Substitutions in a minibinder against a PemK/MazF family toxin

The target, a type II toxin-antitoxin system PemK/MazF family toxin from bacteria: MSDIPVRRGQIWYADLPDEEIGSVQSGRRPVLVTQSDRLNRNSTTVVVAIITSRLKRIDDPAHVVLPIMKGLPMQSMVEAEQRKTISKSQLLDYRCTLDNKTMARVTRALRRCEMDSDGPNYRIRRKRGNKAQVPIRRRSSK

The starting binder, a 91-residue minibinder: SLVKIVKILYKILDIILKILKKILEKIQDIYDKIVEKYADDDYDYDYDYGENAEIIYYATKYHYFYATFFGKLMNKLYKIYEKLKEYLKKQ

The predicted pose of the binder on its target:
């Protein structure tokens, strides 16, 4: 286990036994820690999203283009729909931490993976302090 | 010599990669600024951008086009760059 505390927004190389690839010898893949820091402090597991340098369907709302960083030198994207719960022991090498602006885009993509619906609006109402946060669909104003 | 030619190509490619990194950063910055300016205060919680939906739609479309083009170019050239680096390291 690394000496670096695991925190949301960090990119690590992780040991992922992925049967879709069929390659156990090259199971090191970049992942983004998406789990809250409360759970990071209090759990032996962590939720991560897959990172890929195969730039397919960048316009998908679940995909987040990442900046070029020293720890991730190829142009890459997060696939927020590709999340896995793994053991912290599978996190091998810390690579870099996303800035706040990029991580905000990831948060939005994660919500799109969970909250987009073709049917009823299941959105959560917000309290005072922020504006009422019920998203307004155009059809509701008709 | 071959080594000298590869050293020159390596330096040129290094410059090109730095330029591509800046282009990709600018493409993203432009998109982020458009979203920040035209999405309402609830953008993170609202998947409908209200009256500015058309502006956001086209900004997303152009971001997709240019980020894909330059991103794939960057990655192809970076793979060549790493191969040249490894060749020169062994000389």
């Amino acid at each position: 286990m690394s000496d670096i505390p695991v925190r949301r927004g960090q990119i690590w190389y992780a040991d992922l036994p992925d049967e879709e690839i069929g390659s156990v010898q090259s199971g090191r893949r970049p992942v983004l820690v998406t789990q809250s820091d409360r759970l990071n402090r209090n759990s032996t597991t962590v939720v991560v999203a897959i990172i890929t340098s195969r730039l397919k369907r960048i316009d998908d709302p679940a995909h987040v283009v990442l900046p070029i960083m020293k720890g991730l030198p190829m142009q890459s994207m997060v696939e927020a729909e590709q999340r896995k719960t793994i053991s912290k022991s599978q996190l091998l090498d810390y690579r870099c931490t996303l800035d706040n602006k990029t991580m905000a885009r990831v948060t939005r993509a994660l919500r799109r993976c969970e909250m987009d619906s073709d049917g009823p609006n299941y959105r959560i109402r917000r309290k005072r302090g922020n504006k009422a946060q019920v998203p307004i669909r155009r059809r509701s104003s008709k | 010599s071959l080594v000298k030619i590869v050293k020159i190509l390596y330096k040129i490619l290094d410059i090109i990669l730095k330029i591509l990194k800046k282009i990709l950063e600018k493409i993203q910055d432009i998109y982020d600024k458009i979203v920040e300016k035209y999405a309402d205060d609830d953008y993170d919680y609202d998947y409908d951008y209200g009256e500015n939906a058309e502006i956001i739609y086209y900004a997303t479309k152009y971001h997709y086009f240019y980020a894909t083009f330059f991103g794939k170019l960057m990655n192809k050239l970076y793979k060549i760059y790493e191969k040249l680096k490894e060749y020169l390291k062994k000389q």

The site on the target combined loops, carrying L55, I58, I68, P73, M74 and Q75, with strand residue V65 and a basic helical stretch including K101, R105, R108 and R111. The binder's second helix lay against the loops. Its first helix ran from target I68 to K101 and R105, and its connecting loop, rich in aspartate and tyrosine, reached target R108, R111 and R126.

All structures here were computed models of binder with target, and every binding outcome was a prediction drawn from them, not a measurement. Each trial was made on, and compared with, the best design so far, called the parent.

Trial 1 introduced T68N in the binder's second helix and ranked far worse. The threonine had only grazed target L55 and I58, and the variant could not be placed reliably. Asparagine is more polar and a poor helix former, which may have mattered beside these aliphatic side chains.

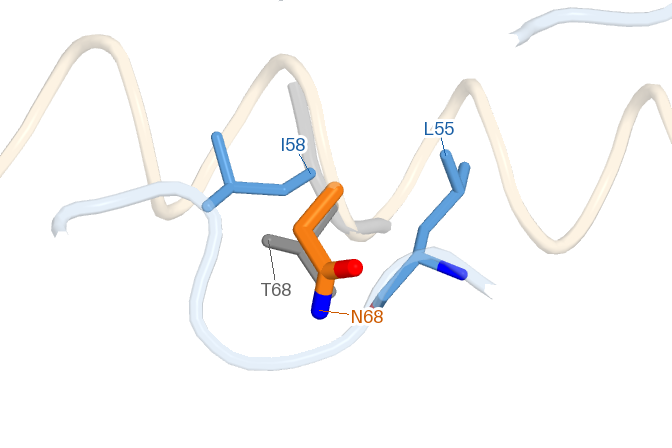
T68N on the parent's pose near target L55 and I58, with the old side chain gray, the new one orange and the target's residues blue. Only one of the repeated predictions is pictured each time, with dashes for its possible hydrogen bonds; only those that persist from model to model count as bonds in the text.

In trial 2, Y47F in the binder's loop was predicted to weaken binding greatly. The tyrosine had brushed target R112, D116, R123 and P135, and without its hydroxyl no dependable pose emerged. A polar tip might suit such charged neighbors, but these faint contacts did not explain so large a loss.

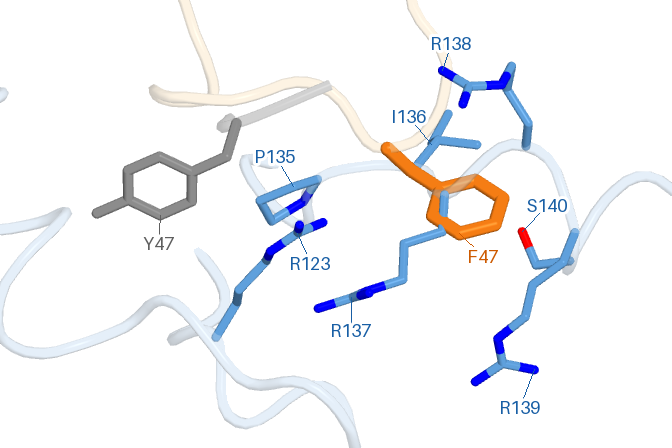
Y47F on the parent's pose, with target R123 and P135 through S140.

Trial 3 combined Y43T and D48N in the loop with A67M and K72R in the second helix, and ranked far worse. Binder Y43 had hydrogen-bonded to target R108 and K72 had rested on target L55, while binder D48 and A67 had grazed target R137 and I58, respectively. The variant's placement was uncertain, and no single substitution could be blamed.

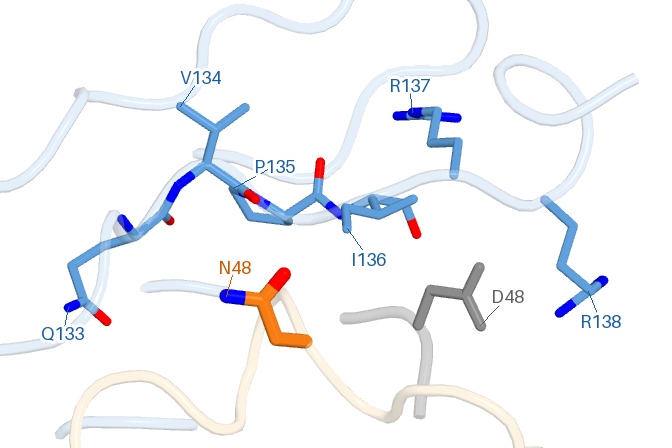
D48N on the parent's pose, with target Q133 through R138.

D46W, in trial 4, ranked worse. This loop aspartate had lightly touched target R123 and I136, and the variant gave no trustworthy complex. Trading a small acid for a bulky ring may have been unfavorable near arginines. The starting binder remained the parent.

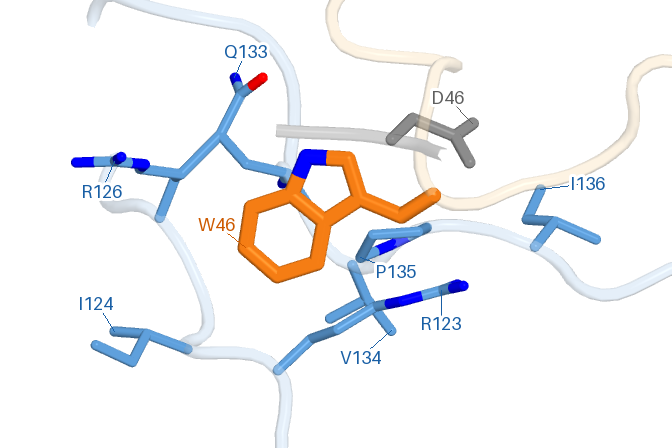
D46W on the parent's pose, with target residues including R123, R126 and I136.

Trial 5 placed A67F in the second helix and was predicted to strengthen binding. Alanine had scarcely reached target I58, whereas phenylalanine, in a shifted pose, lay against target I58, V65 and Q75. The ring probably covered nonpolar surface that a methyl group had left exposed. A67F was carried forward.

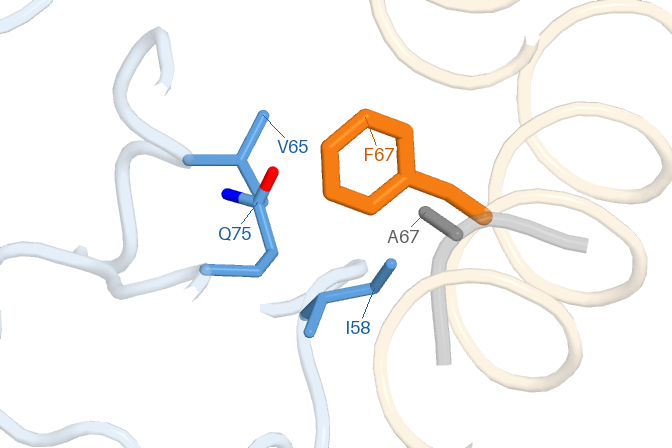
A67F with target I58, V65 and Q75.

Trial 6 made D46G in the loop and H63Y, K72G and Y78F in the second helix, and ranked worse. The pose shifted, binder Y63 settled against target I58, and binder Y45 gained target R123. Binder F78 kept target P73 and M74, while G46 only skimmed target R112 and D116. Glycine at 72 gave up most of the contact with target L55 and may have loosened the helix, though its share of the loss was not isolated.

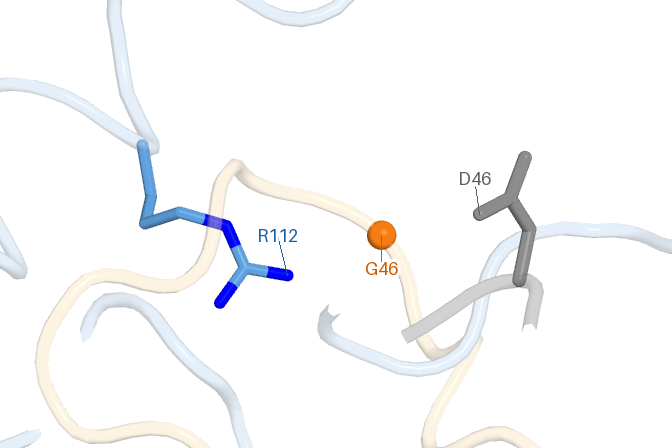
D46G near target R112, with the old binder laid onto the new pose.

With M74Y in the second helix, trial 7 ranked better. The tyrosine kept methionine's contact with target I68 and added a hydrogen bond to the backbone of target P73. A ring tipped with a hydroxyl seemed suited to a spot where nonpolar surface adjoined an available backbone carbonyl. The pose also moved, bringing binder Y45 against target R123. This variant became the parent.

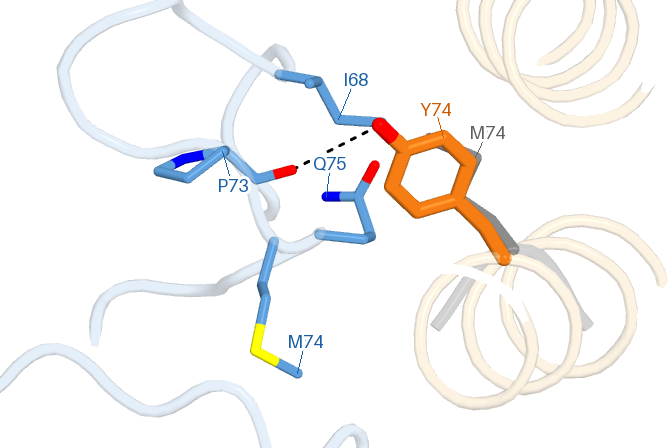
M74Y with target I68, P73, M74 and Q75.

Trial 8 tested L24K in the first helix, and predicted binding weakened sharply. The leucine had leaned on target Q75, and the lysine variant found no convincing pose. The likely cost was a positive charge in a sheltered position, facing an already basic target.

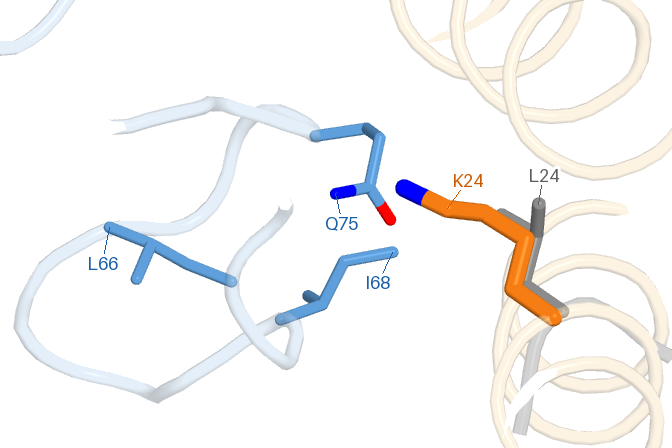
L24K on the parent's pose, with target L66, I68 and Q75.

F67M, in trial 9, left the ranking about the same. In a shifted pose, methionine retained target V65 but lacked the ring's close contacts with target I58 and Q75. Position 67 apparently called for hydrophobic bulk without requiring an aromatic ring. The parent kept phenylalanine.

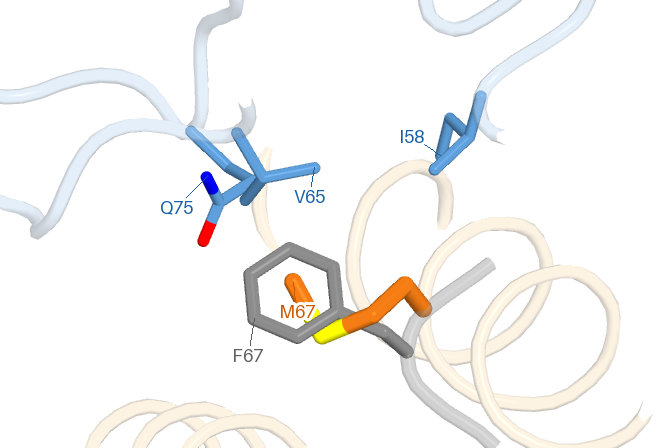
F67M with target I58, V65 and Q75.

Trial 10 made Y78F alone, with essentially no change in predicted binding. Either ring on the second helix covered target P73 and M74, suggesting that the hydroxyl added little. Tyrosine was retained.

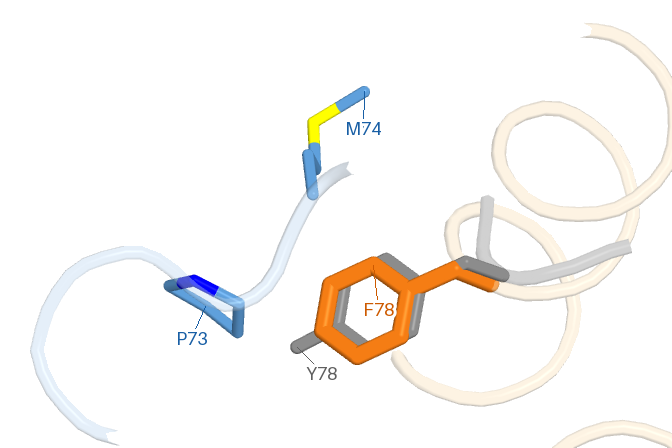
Y78F with target P73 and M74.

Trial 11 brought together Q28M, Y45Q, F67M and K72L, and ranked far worse. In the parent, binder Q28 had grazed target V65 and R105, and binder Y45 had lain along target R123. Binder F67 had covered the patch around target V65, and K72 had met target L55. The variant had no reliable placement. Since F67M alone had been tolerated, the loss probably involved the other substitutions or their combination.

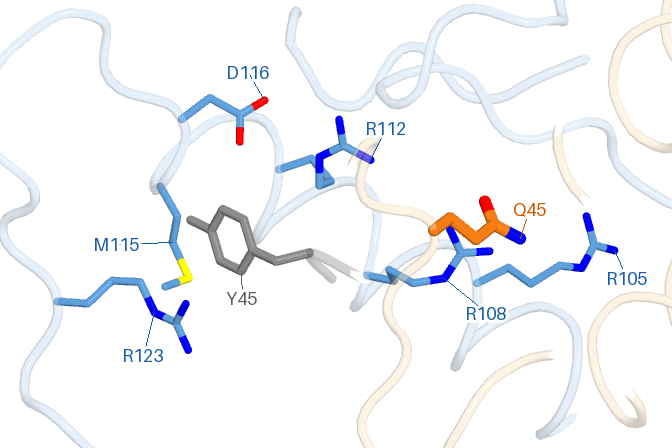
Y45Q on the parent's pose, with target residues including R112, D116 and R123.

In trial 12, Y49H in the loop ranked about level with the parent. The tyrosine had rested against target R137 and hydrogen-bonded to its backbone, whereas histidine made no lasting contact in the shifted pose. That hold near the target's C-terminus therefore seemed dispensable. The substitution was not kept.

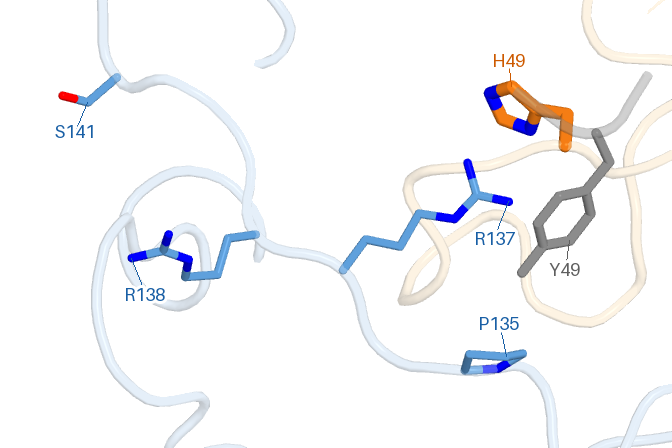
Y49H with target P135, R137, R138 and S141.

Trial 13 shortened a first-helix side chain with Q28S and was predicted to weaken binding. Glutamine had lightly touched target V65 and R105, but serine grazed only V65. The pose shifted, and binder D44 and Y47 gained contacts with target R108 and R112, respectively, without making up the difference. Serine's shorter reach or lower helix propensity may have been responsible.

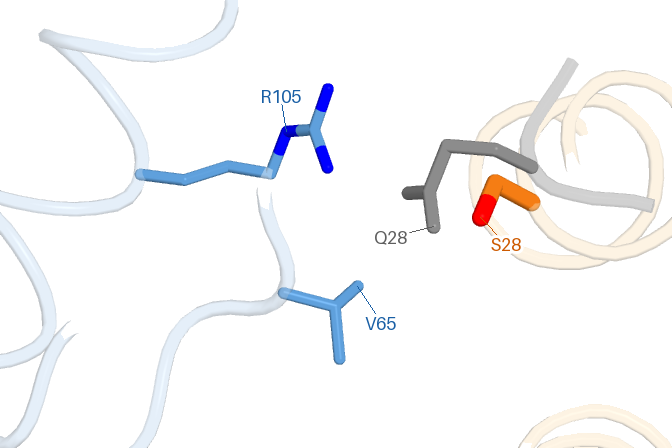
Q28S with target V65 and R105.

K21M in the first helix, trial 14, made little difference to the ranking. Methionine lay against target I68 as lysine had, while the pose moved and binder Y45 lost target R123. A more hydrophobic side chain brought no evident advantage here, and the parent stood.

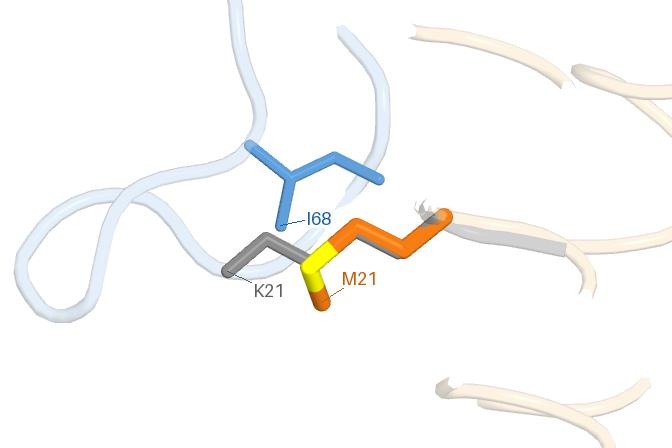
K21M with target I68.

Trial 15 combined K21Q, D40N, Y64F and K72R, and ranked better. Binder Q21 stayed against target I68, binder F64 stayed against target I58 and D59, and loop position 40 had no persistent contact before or after. Binder R72 kept target L55 and added a hydrogen bond to its backbone, as a long guanidinium-tipped side chain can. In the shifted pose, binder Y45 also met target R111. The trial could not apportion the credit, and all four substitutions passed into the new parent.

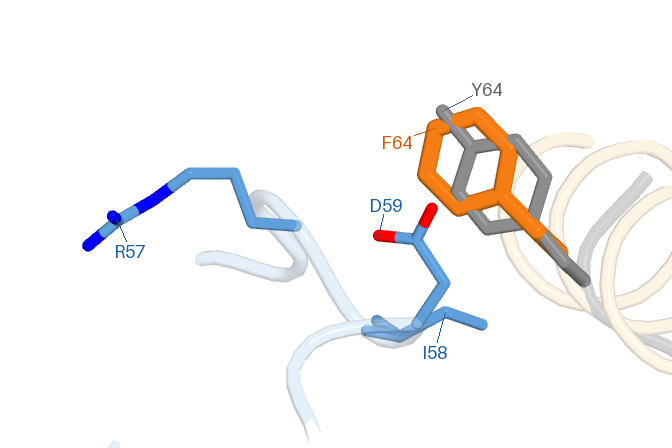
Y64F with target R57, I58 and D59.

F64P, in trial 16, was predicted to weaken binding. Proline still contacted target I58 and D59, so the contacts alone did not account for the result. It offers less surface than phenylalanine and lacks the backbone NH that a helix uses, so it may have strained the second helix.

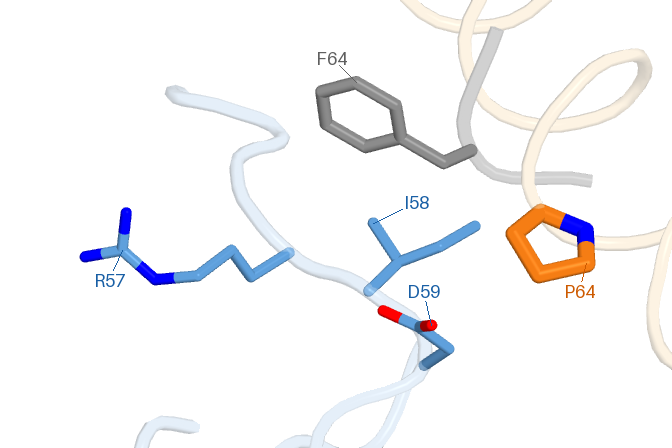
F64P with target R57, I58 and D59.

Trial 17 restored the original lysine with Q21K and ranked worse. Both side chains touched target I68, although the pose shifted. This supported a contribution from glutamine in the current parent. Charge removal was at best a partial explanation, since uncharged methionine had brought no gain in an earlier parent.

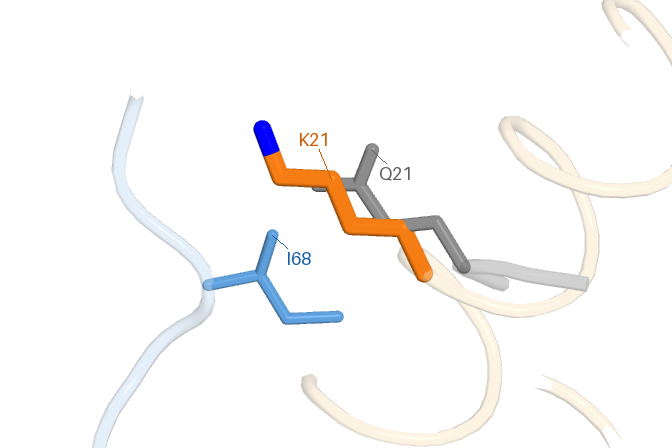
Q21K with target I68.

Trial 18 reversed another substitution with F64Y, and the ranking held about steady. Tyrosine met target I58 and D59 just as phenylalanine had, and binder Q21 gained a hydrogen bond to the backbone of target I68. Either ring appeared adequate, making Y64F an unlikely source of the gain in trial 15. Phenylalanine stayed.

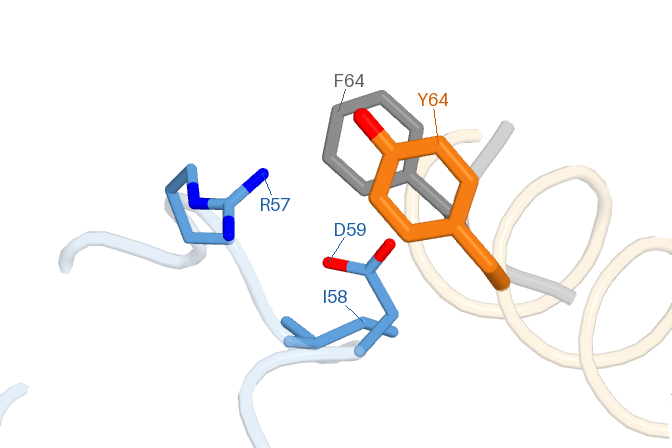
F64Y with target R57, I58 and D59.

Trial 19 joined L24K, Y43W, Y49F and F64Y, and ranked far worse. Binder L24 had lain against target Q75 and binder F64 against target I58 and D59, while loop residues Y43 and Y49 had no stable contacts in this parent. The variant's pose could not be established. L24K was the leading suspect, having caused a similarly large drop alone, though the loop substitutions were never tested separately.

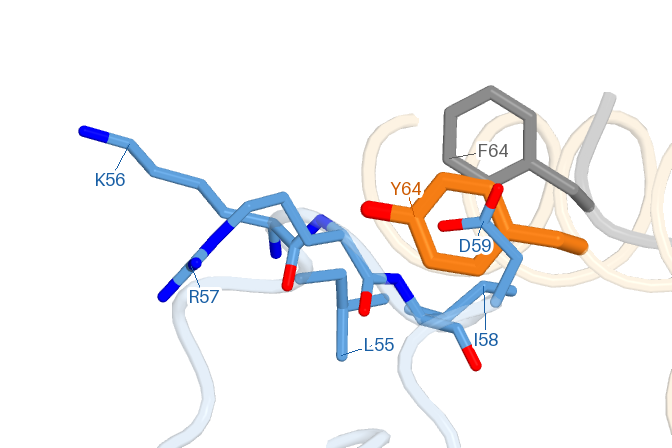
F64Y on the parent's pose, with target L55 through D59.

The best design overall was the one from trial 15, carrying K21Q, D40N, Y64F, A67F, K72R and M74Y. It ranked far better than the start, and its interface was predicted with confidence.

Its sequence: SLVKIVKILYKILDIILKILQKILEKIQDIYDKIVEKYANDDYDYDYDYGENAEIIYYATKYHFFYFTFFGRLYNKLYKIYEKLKEYLKKQ

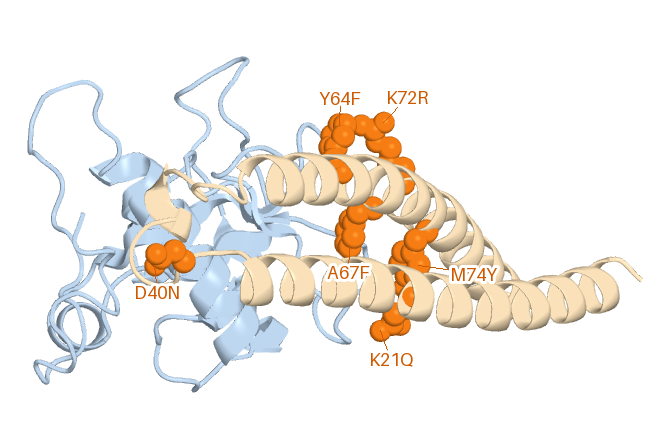
The whole final complex, with the target pale blue, the binder pale orange and the side chains that differ from the start as orange spheres.

The predictions favored a binder whose second helix covered the target's loops with large side chains and hydrogen-bonded to their backbone. Binder position 67 needed hydrophobic bulk, phenylalanine or methionine, near target V65. Tyrosine at 74 served both target I68 and the backbone of target P73. Either phenylalanine or tyrosine suited position 64, against target I58 and D59, and position 78, against target P73 and M74. Binder R72 bonded to the backbone of target L55, and binder N75 to that of target S53 and Q75, though neither was tested alone.

On the first helix, the models favored leucine at 24 against target Q75, glutamine over lysine at 21, and glutamine over serine at 28. Acids and tyrosines met the target's charged surface: binder D32 and D42 formed salt bridges with target K101 and R126, respectively, binder Y45 hydrogen-bonded to target R111, and binder Y47 rested on target D116. The loop's contacts varied between poses and were less certain guides. The predictions argued most strongly against lysine at 24, asparagine at 68 and phenylalanine at 47, and also against proline at 64 and tryptophan at 46.